# Designing a nanobody against a HigB family toxin

The target was a HigB family toxin from a type II toxin-antitoxin system of the Pasteurellaceae.

Target sequence: MIILGKNKLYAYVKKHPNAKSSIEDWIAIMETVQFKKPQDIKDCFRSVDFLAKNHCIFNISGNNHRLFVKVVYVAGNMIVRWIGTHSEYDKVDFNKLIDKGESNETIN

Starting nanobody: QVKLQESGGGLVQPGESLTLSCAVSVRISISMLLGWYRQAPGKQREMVASIIGERFTNYLDSVKGRFTVSRDNTKNTVKLQMNSLKPEDTAIYYCNAEKRSLYSSDDYWGQGTQVTVSS

Predicted starting complex, target first:
Amino acid sequence: MIILGKNKLYAYVKKHPNAKSSIEDWIAIMETVQFKKPQDIKDCFRSVDFLAKNHCIFNISGNNHRLFVKVVYVAGNMIVRWIGTHSEYDKVDFNKLIDKGESNETIN
Amino acid sequence: QVKLQESGGGLVQPGESLTLSCAVSVRISISMLLGWYRQAPGKQREMVASIIGERFTNYLDSVKGRFTVSRDNTKNTVKLQMNSLKPEDTAIYYCNAEKRSLYSSDDYWGQGTQVTVSS
């Protein structure tokens, strides 16, 4: 897969060094594997939450960090939308972010 | 340096089973691409099976349904269960590990183990 928005991951690692190895592992898997369907992601990762419109949330370093992405299977893209701590994750309405991103082409 | 050591090869009859094992000298990570390759005399080395992540596997079409790759991260081992063996499975089987990083890709090979299926 090609990772879009990879700079969000590097910025997060600078603020949260304890996420570095897990984020590097996630990047390595994404750059090694071509995911064709949601089951392929489930086969790589023990737990992943699947949301509407091919969005999913990865658990990074167990439950300490959350990674929100859009998967474009046809193009082979992983679009990083958001990353944060577990406490930040509890405050976000991801369904609203999905609806907003789809109408405006970006989550910004 | 990563070292790989294969075991479990041998001579068997058609239809029998073998289990190959590969001891890995370092802790296996989820991001390592682990695999089994084989080379018969006069042929190119071919990927037989691979595993990455928890259980994301790929197989050579001719071994699908007969071979199963697995990993045990607590024992630092990769296994290949080979069922319903055929004479065309006769080859040297190699364990392989690949680790991608931001700046490099490291690639490691075992010395191989012979599997012979009598005709």

Residues are numbered sequentially along each chain, not by an antibody scheme. The site centred on the toxin's helical stretch from Asp25 to Thr32, the adjoining Val33, and a helical segment carrying Asp40, Asp43 and Cys44 that ran into a loop at Phe45 and Arg46.

In the starting nanobody's CDR1, Ile30 rested against toxin Ile29, and Ser31 hydrogen-bonded to toxin Asp25. In CDR2, Ile52 covered toxin Ile29, Thr32 and Val33, while residues 54 to 56 paired their backbone with that of toxin Asp43 and Cys44. All structures and binding changes described here were predicted by computation, not observed in experiments.

1. Swapping glutamate 54 to isoleucine in CDR2 gave a predicted gain in binding. Both residues lay against toxin Cys44, Phe45 and Arg46, but with isoleucine the backbone hydrogen bonding extended from Cys44 to include Asp43. The glutamate had formed no salt bridge with Arg46, so a branched hydrocarbon probably suited this partly nonpolar patch better. The variant became the incumbent, the design on which further swaps were made.

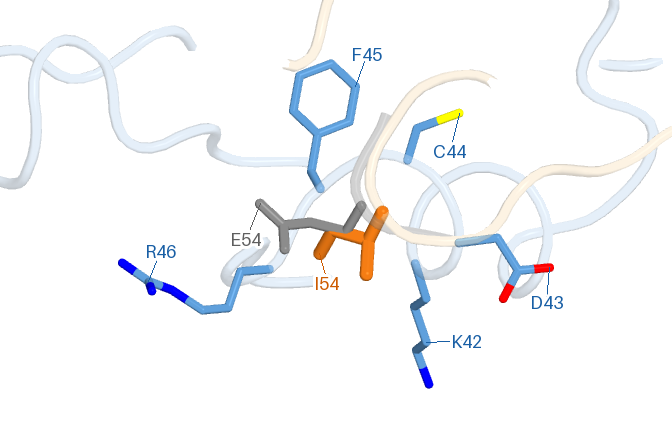
Glutamate 54 to isoleucine beside toxin Asp43 to Arg46, with the old side chain gray, the new one orange and toxin residues blue. Dashes in these pictures mark polar contacts in a single prediction; the discussion ignores those that don't recur across predictions.

2. Phenylalanine 56 to tyrosine in CDR2, with leucine 102 to glutamate, serine 105 to valine and aspartate 107 to glutamate in CDR3, brought a predicted gain. Tyr56 kept the phenylalanine's contacts with toxin Val33, Asp40, Asp43 and Cys44. Glu102 only grazed toxin Tyr10, where leucine had packed, and positions 105 and 107 had no lasting contact before or after. These contacts did not explain the gain, but all four swaps were carried forward.

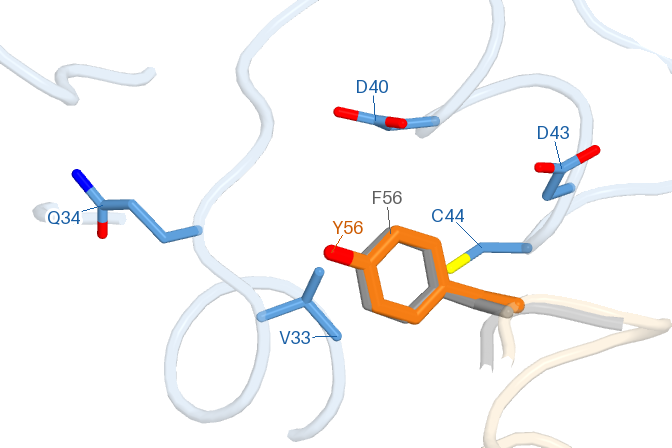
Phenylalanine 56 to tyrosine among toxin Val33, Asp40, Asp43 and Cys44.

3. Serine 29 to alanine, glycine 53 to alanine, tyrosine 56 to histidine and arginine 100 to alanine produced a large predicted loss. The nanobody could no longer be placed reliably. In the incumbent, Arg100 of CDR3 lay along toxin Ala28 and Glu31 and hydrogen-bonded to Thr32, beyond an alanine's reach. That truncation may have mattered, as may the smaller, more polar ring at 56. Binder Ser29 and Gly53 had made only glancing contacts.

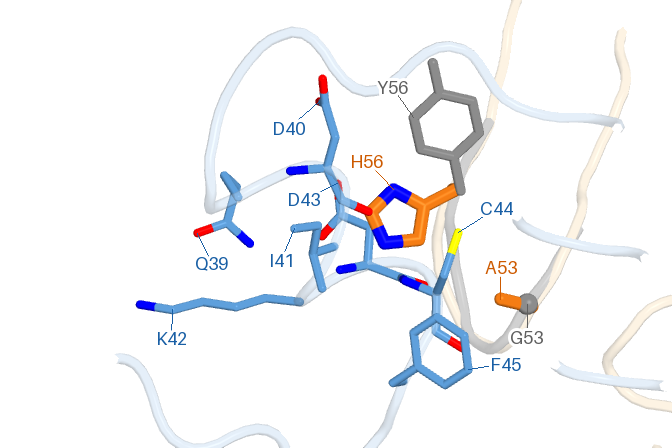
Tyrosine 56 to histidine and glycine 53 to alanine, overlaid on the earlier pose near toxin Gln39 to Phe45.

4. This step combined serine 31 to glycine, arginine 55 to glutamate, tyrosine 56 to leucine and arginine 100 to leucine, for a large predicted loss. No trustworthy complex emerged. Glycine lacked the hydroxyl that had bonded to toxin Asp25, and glutamate put an acid where Arg55 had formed a salt bridge with toxin Asp43. Both were plausible contributors.

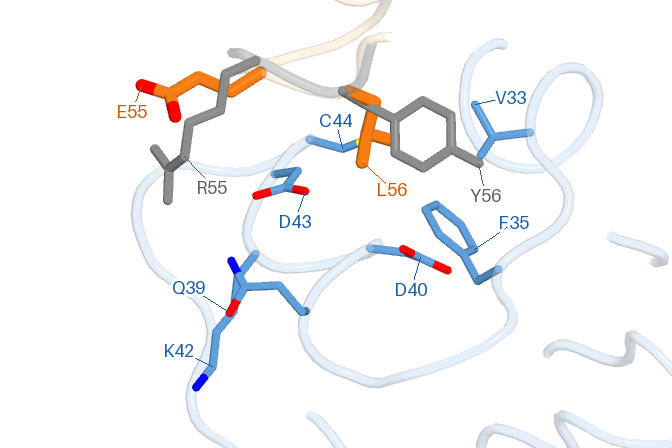
Tyrosine 56 to leucine and arginine 55 to glutamate, overlaid on the earlier pose near toxin Val33, Asp40 and Asp43.

5. Isoleucine 30 to valine, arginine 55 to aspartate, tyrosine 56 to alanine and arginine 100 to leucine also ended in a large predicted loss. The binding geometry was unresolved. Removing the ring and both arginines probably cost more than trimming Ile30, which had touched toxin Ile29 and Phe45, although the effects could not be separated.

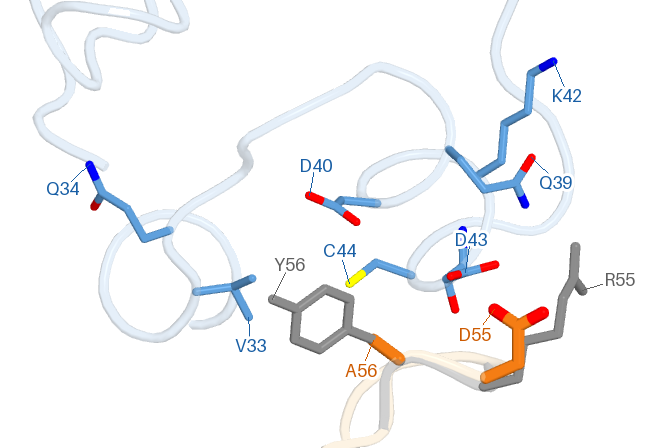
Tyrosine 56 to alanine and arginine 55 to aspartate, overlaid on the earlier pose near toxin Val33, Asp40 and Asp43.

6. Reverting tyrosine 56 to phenylalanine left predicted binding essentially unchanged. Either ring sat against toxin Val33, Asp40, Asp43 and Cys44, with the backbone bond to Asp43 intact. The hydroxyl therefore seemed dispensable, and the gain in step 2 probably arose among the CDR3 swaps. The incumbent kept Tyr56.

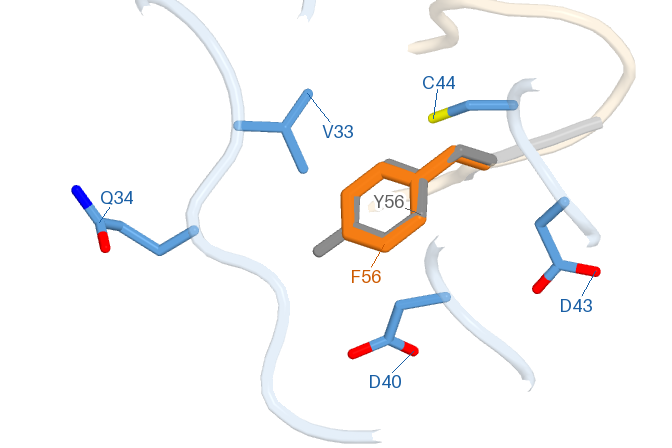
Tyrosine 56 to phenylalanine among toxin Val33, Asp40, Asp43 and Cys44.

7. With leucine 33 to serine, isoleucine 54 to serine, arginine 100 to histidine and glutamate 102 to isoleucine, the predicted loss was large. The variant found no dependable docking. Binder Leu33 had leaned on toxin Thr32, and Ile54 on toxin Cys44 to Arg46, so the small polar serines likely gave up packing in both places. Histidine also lacked arginine's reach.

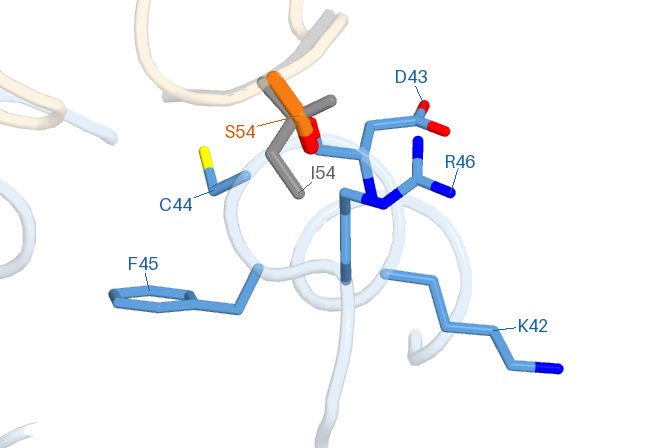
Isoleucine 54 to serine beside toxin Cys44, Phe45 and Arg46.

8. Serine 31 to threonine, arginine 55 to asparagine, tyrosine 56 to proline and arginine 100 to glutamate led to a large predicted loss. Without a reliable structure, the causes could only be inferred. Proline has no amide hydrogen and may have disrupted the backbone pairing with toxin Asp43, while Glu100 would have faced a like charge in toxin Glu31.

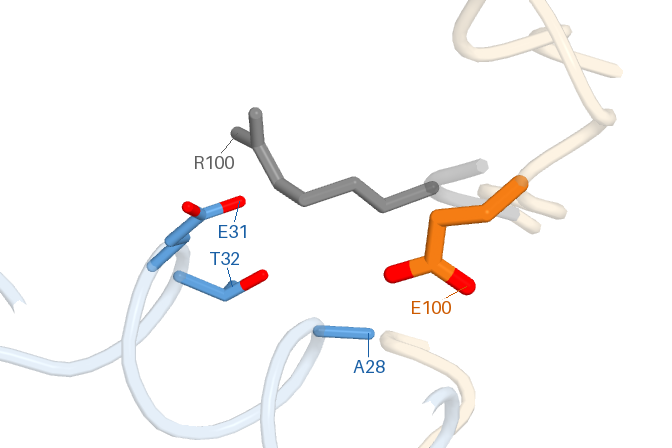
Arginine 100 to glutamate, overlaid on the earlier pose near toxin Ala28, Glu31 and Thr32.

9. Next came serine 29 to isoleucine, isoleucine 52 to lysine, isoleucine 54 to methionine and tyrosine 56 to arginine, and a large predicted loss. Placement on the toxin was uncertain. Binder Ile52 and Tyr56 had both covered toxin Val33, and charged replacements were probably hard to bury there, despite the acids nearby.

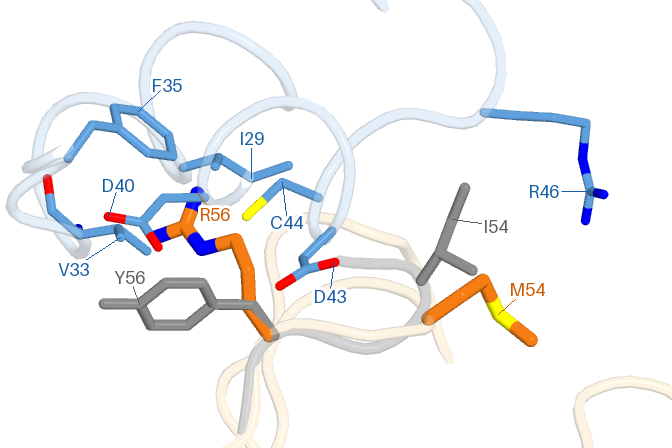
Tyrosine 56 to arginine and isoleucine 54 to methionine, overlaid on the earlier pose near toxin Val33, Asp43, Cys44 and Arg46.

10. Asparagine 58 to glutamine in CDR2, with glutamate 98 to glutamine, tyrosine 103 to leucine and serine 104 to glycine in CDR3, yielded a predicted gain. None of these positions touched the toxin consistently, before or after. Elsewhere, binder Ile30 picked up toxin Asp25, and binder Leu33 let go of toxin Thr32. The contacts offered no clear explanation, though altered loop shape or less negative charge near an acidic site might have helped. All four swaps entered the incumbent.

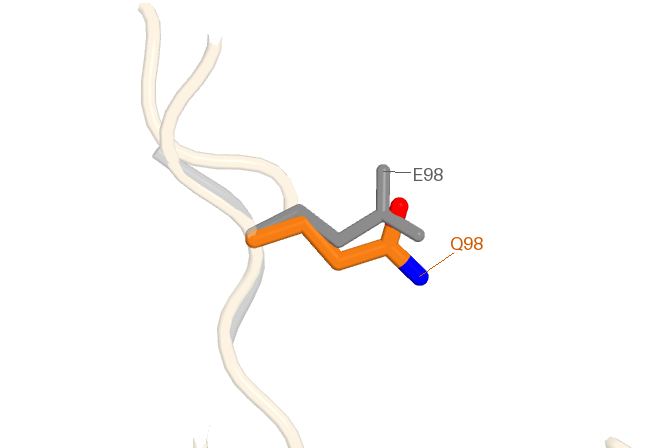
Glutamate 98 to glutamine, with no toxin residue close enough to draw.

11. Swapping serine 31 to tyrosine, isoleucine 52 to phenylalanine, arginine 55 to methionine and tyrosine 56 to asparagine caused a large predicted loss. No convincing arrangement was found. Binder Ser31 and Ile52 had both sat against toxin Ile29, where rings may have been too bulky. The swaps also removed the charge paired with toxin Asp43 and the ring at 56.

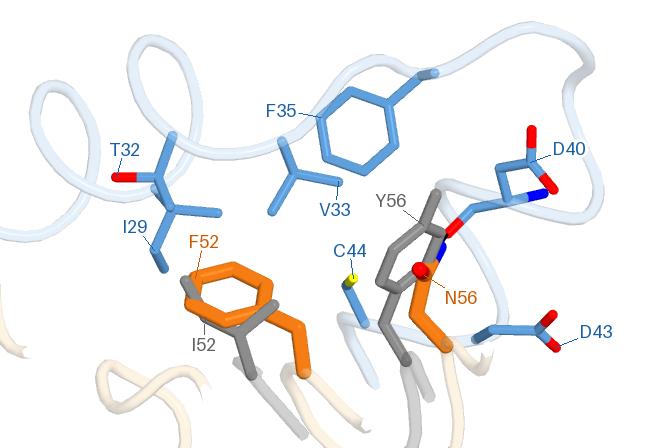
Tyrosine 56 to asparagine and isoleucine 52 to phenylalanine near toxin Ile29, Thr32, Val33 and Asp43.

12. For serine 29 to threonine, serine 31 to tyrosine, isoleucine 54 to phenylalanine and arginine 55 to tyrosine, the result was a large predicted loss. Here the complex remained interpretable. Tyr31 lost the hydrogen bond to toxin Asp25, and Tyr55 the salt bridge to toxin Asp43. Phe54 gave up the backbone bond to Asp43 and the packing against Cys44. Binder Ile30 also came away from toxin Asp25 and Ile29, and Arg100 lost its bond to toxin Thr32, suggesting that the added rings prevented close seating.

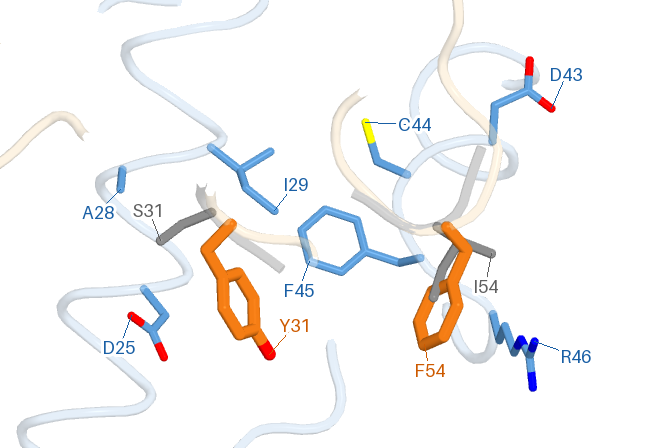
Isoleucine 54 to phenylalanine and serine 31 to tyrosine near toxin Asp25, Ile29, Phe45 and Arg46.

13. Serine 29 to isoleucine, isoleucine 30 to arginine, isoleucine 54 to serine and arginine 55 to leucine gave a large predicted loss. The nanobody had no well-defined position. Polar residues had replaced the isoleucines facing toxin Ile29 and Phe45, and leucine could not pair with the charge of toxin Asp43, so both CDR1 and CDR2 probably suffered.

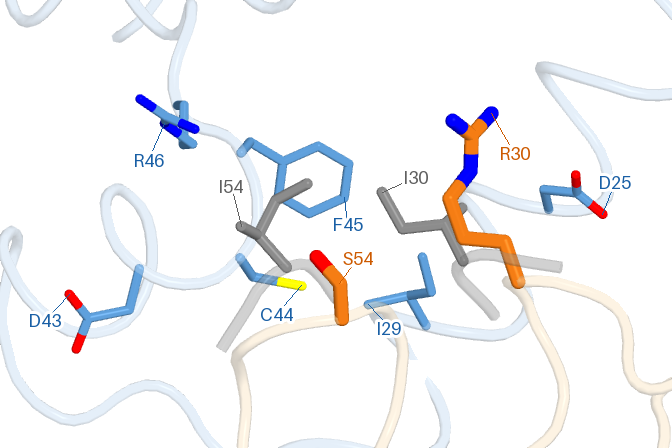
Isoleucine 54 to serine and isoleucine 30 to arginine near toxin Asp25, Ile29, Cys44 and Phe45.

14. Together, isoleucine 30 to tryptophan, glycine 53 to proline, isoleucine 54 to serine and arginine 100 to tyrosine incurred a large predicted loss. Again no credible complex formed. Tryptophan may have crowded toxin Asp25 and Ile29, proline may have bent CDR2 beside its backbone pairing, and tyrosine offered no positive charge near toxin Glu31.

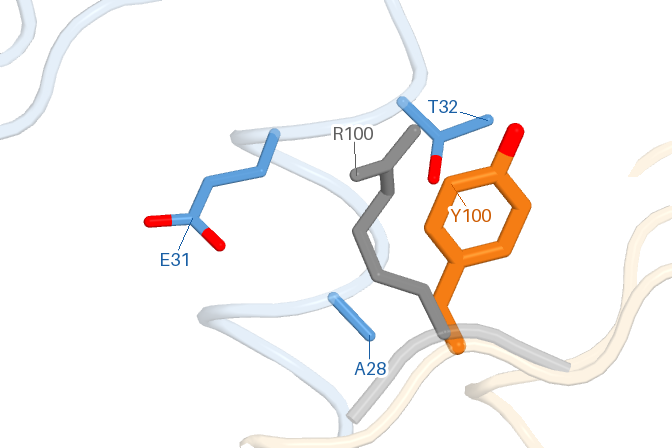
Arginine 100 to tyrosine, overlaid on the earlier pose near toxin Ala28, Glu31 and Thr32.

15. Tyrosine 56 to aspartate, made alone, produced a large predicted loss. This swap was enough to leave the docking unresolved. It removed the ring from toxin Val33 and Cys44 and would have set a carboxylate beside toxin Asp40 and Asp43. Since phenylalanine had been tolerated, lost ring packing, charge repulsion or both were the likely causes.

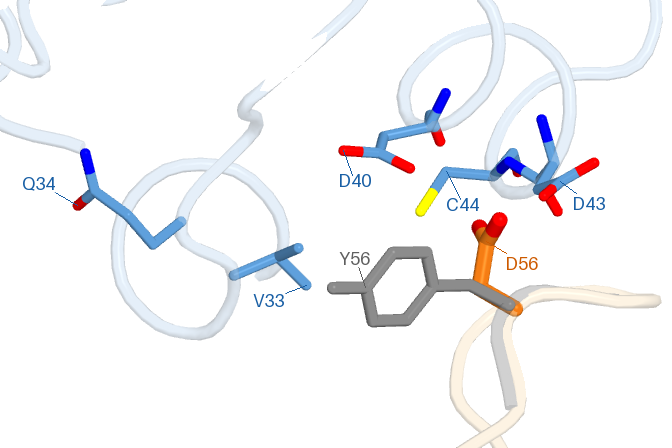
Tyrosine 56 to aspartate, overlaid on the earlier pose near toxin Val33, Asp40, Asp43 and Cys44.

16. Shortening glutamate 102 to aspartate made no appreciable difference to predicted binding. In this incumbent, Glu102 formed a salt bridge with toxin Lys6 and a hydrogen bond with toxin Tyr10. Aspartate kept only the hydrogen bond, while binder Leu33 regained toxin Thr32. The bridge apparently added little, or its loss was offset. Glu102 stayed.

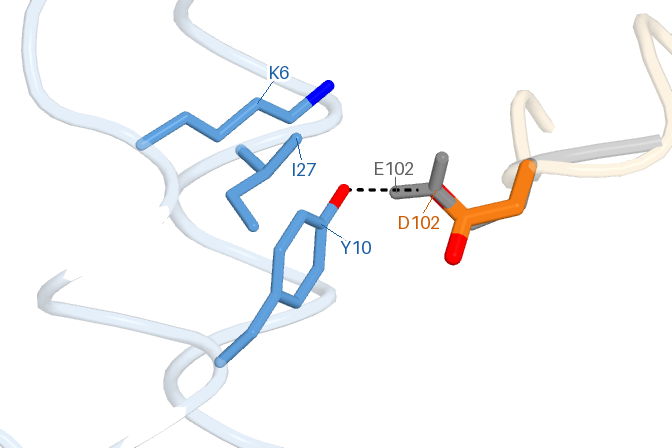
Glutamate 102 to aspartate near toxin Lys6, Tyr10 and Ile27.

17. Isoleucine 54 to leucine, arginine 55 to glutamate, tyrosine 56 to tryptophan and arginine 100 to lysine resulted in a large predicted loss. Leu54 and Trp56 preserved their predecessors' contacts, but Glu55 brought a like charge up to toxin Asp43 in place of the salt bridge. Lys100 bonded to the backbone of toxin Glu31 while losing Ala28 and Thr32, and binder Ile30 left toxin Asp25. The charge reversal was the most obvious suspect, though it was never tested alone.

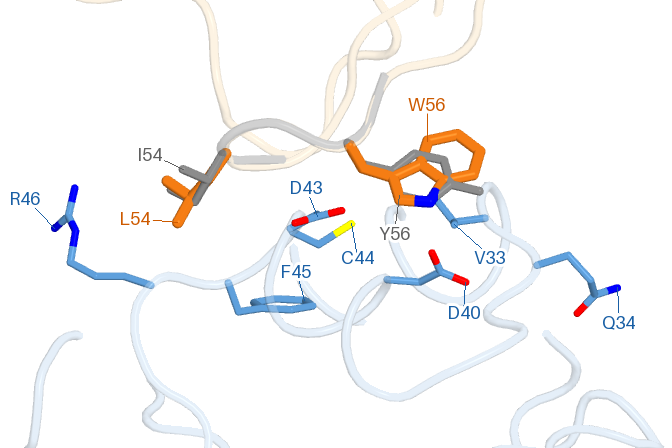
Tyrosine 56 to tryptophan and isoleucine 54 to leucine near toxin Val33, Asp40 and Asp43 to Arg46.

The best design was the incumbent from step 10, which combined the swaps of steps 1, 2 and 10 for a large predicted gain over the start.

Final nanobody: QVKLQESGGGLVQPGESLTLSCAVSVRISISMLLGWYRQAPGKQREMVASIIGIRYTQYLDSVKGRFTVSRDNTKNTVKLQMNSLKPEDTAIYYCNAQKRSELGVDEYWGQGTQVTVSS

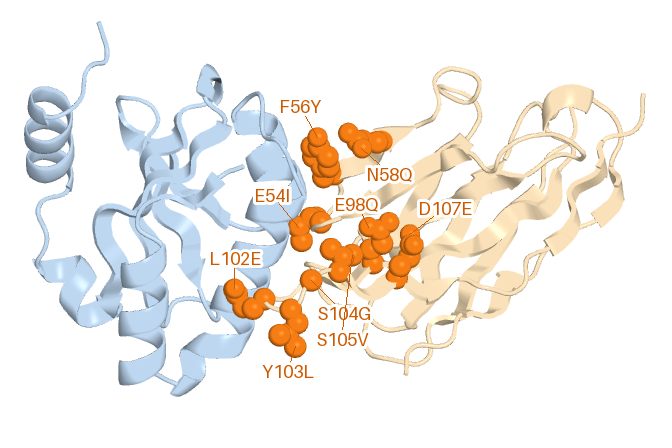
The final complex, with the toxin pale blue, the nanobody pale orange and side chains that differ from the start as orange spheres.

The predictions favored a binder whose CDR2 backbone paired with toxin Asp43 and Cys44. Single swaps supported isoleucine over glutamate at 54, and tyrosine or phenylalanine over aspartate at 56. Contacts and combined swaps pointed less firmly to compact hydrophobic residues at 30 and 52 over toxin Ile29, serine at 31 for toxin Asp25, arginine at 55 for toxin Asp43, and arginine at 100 along toxin Ala28, Glu31 and Thr32. Either acid served at 102. On this evidence, the main thing to avoid was aspartate at 56, and probably also acids at 55 or 100, proline within the CDR2 contact segment, and bulky rings at 30, 31, 52 or 54.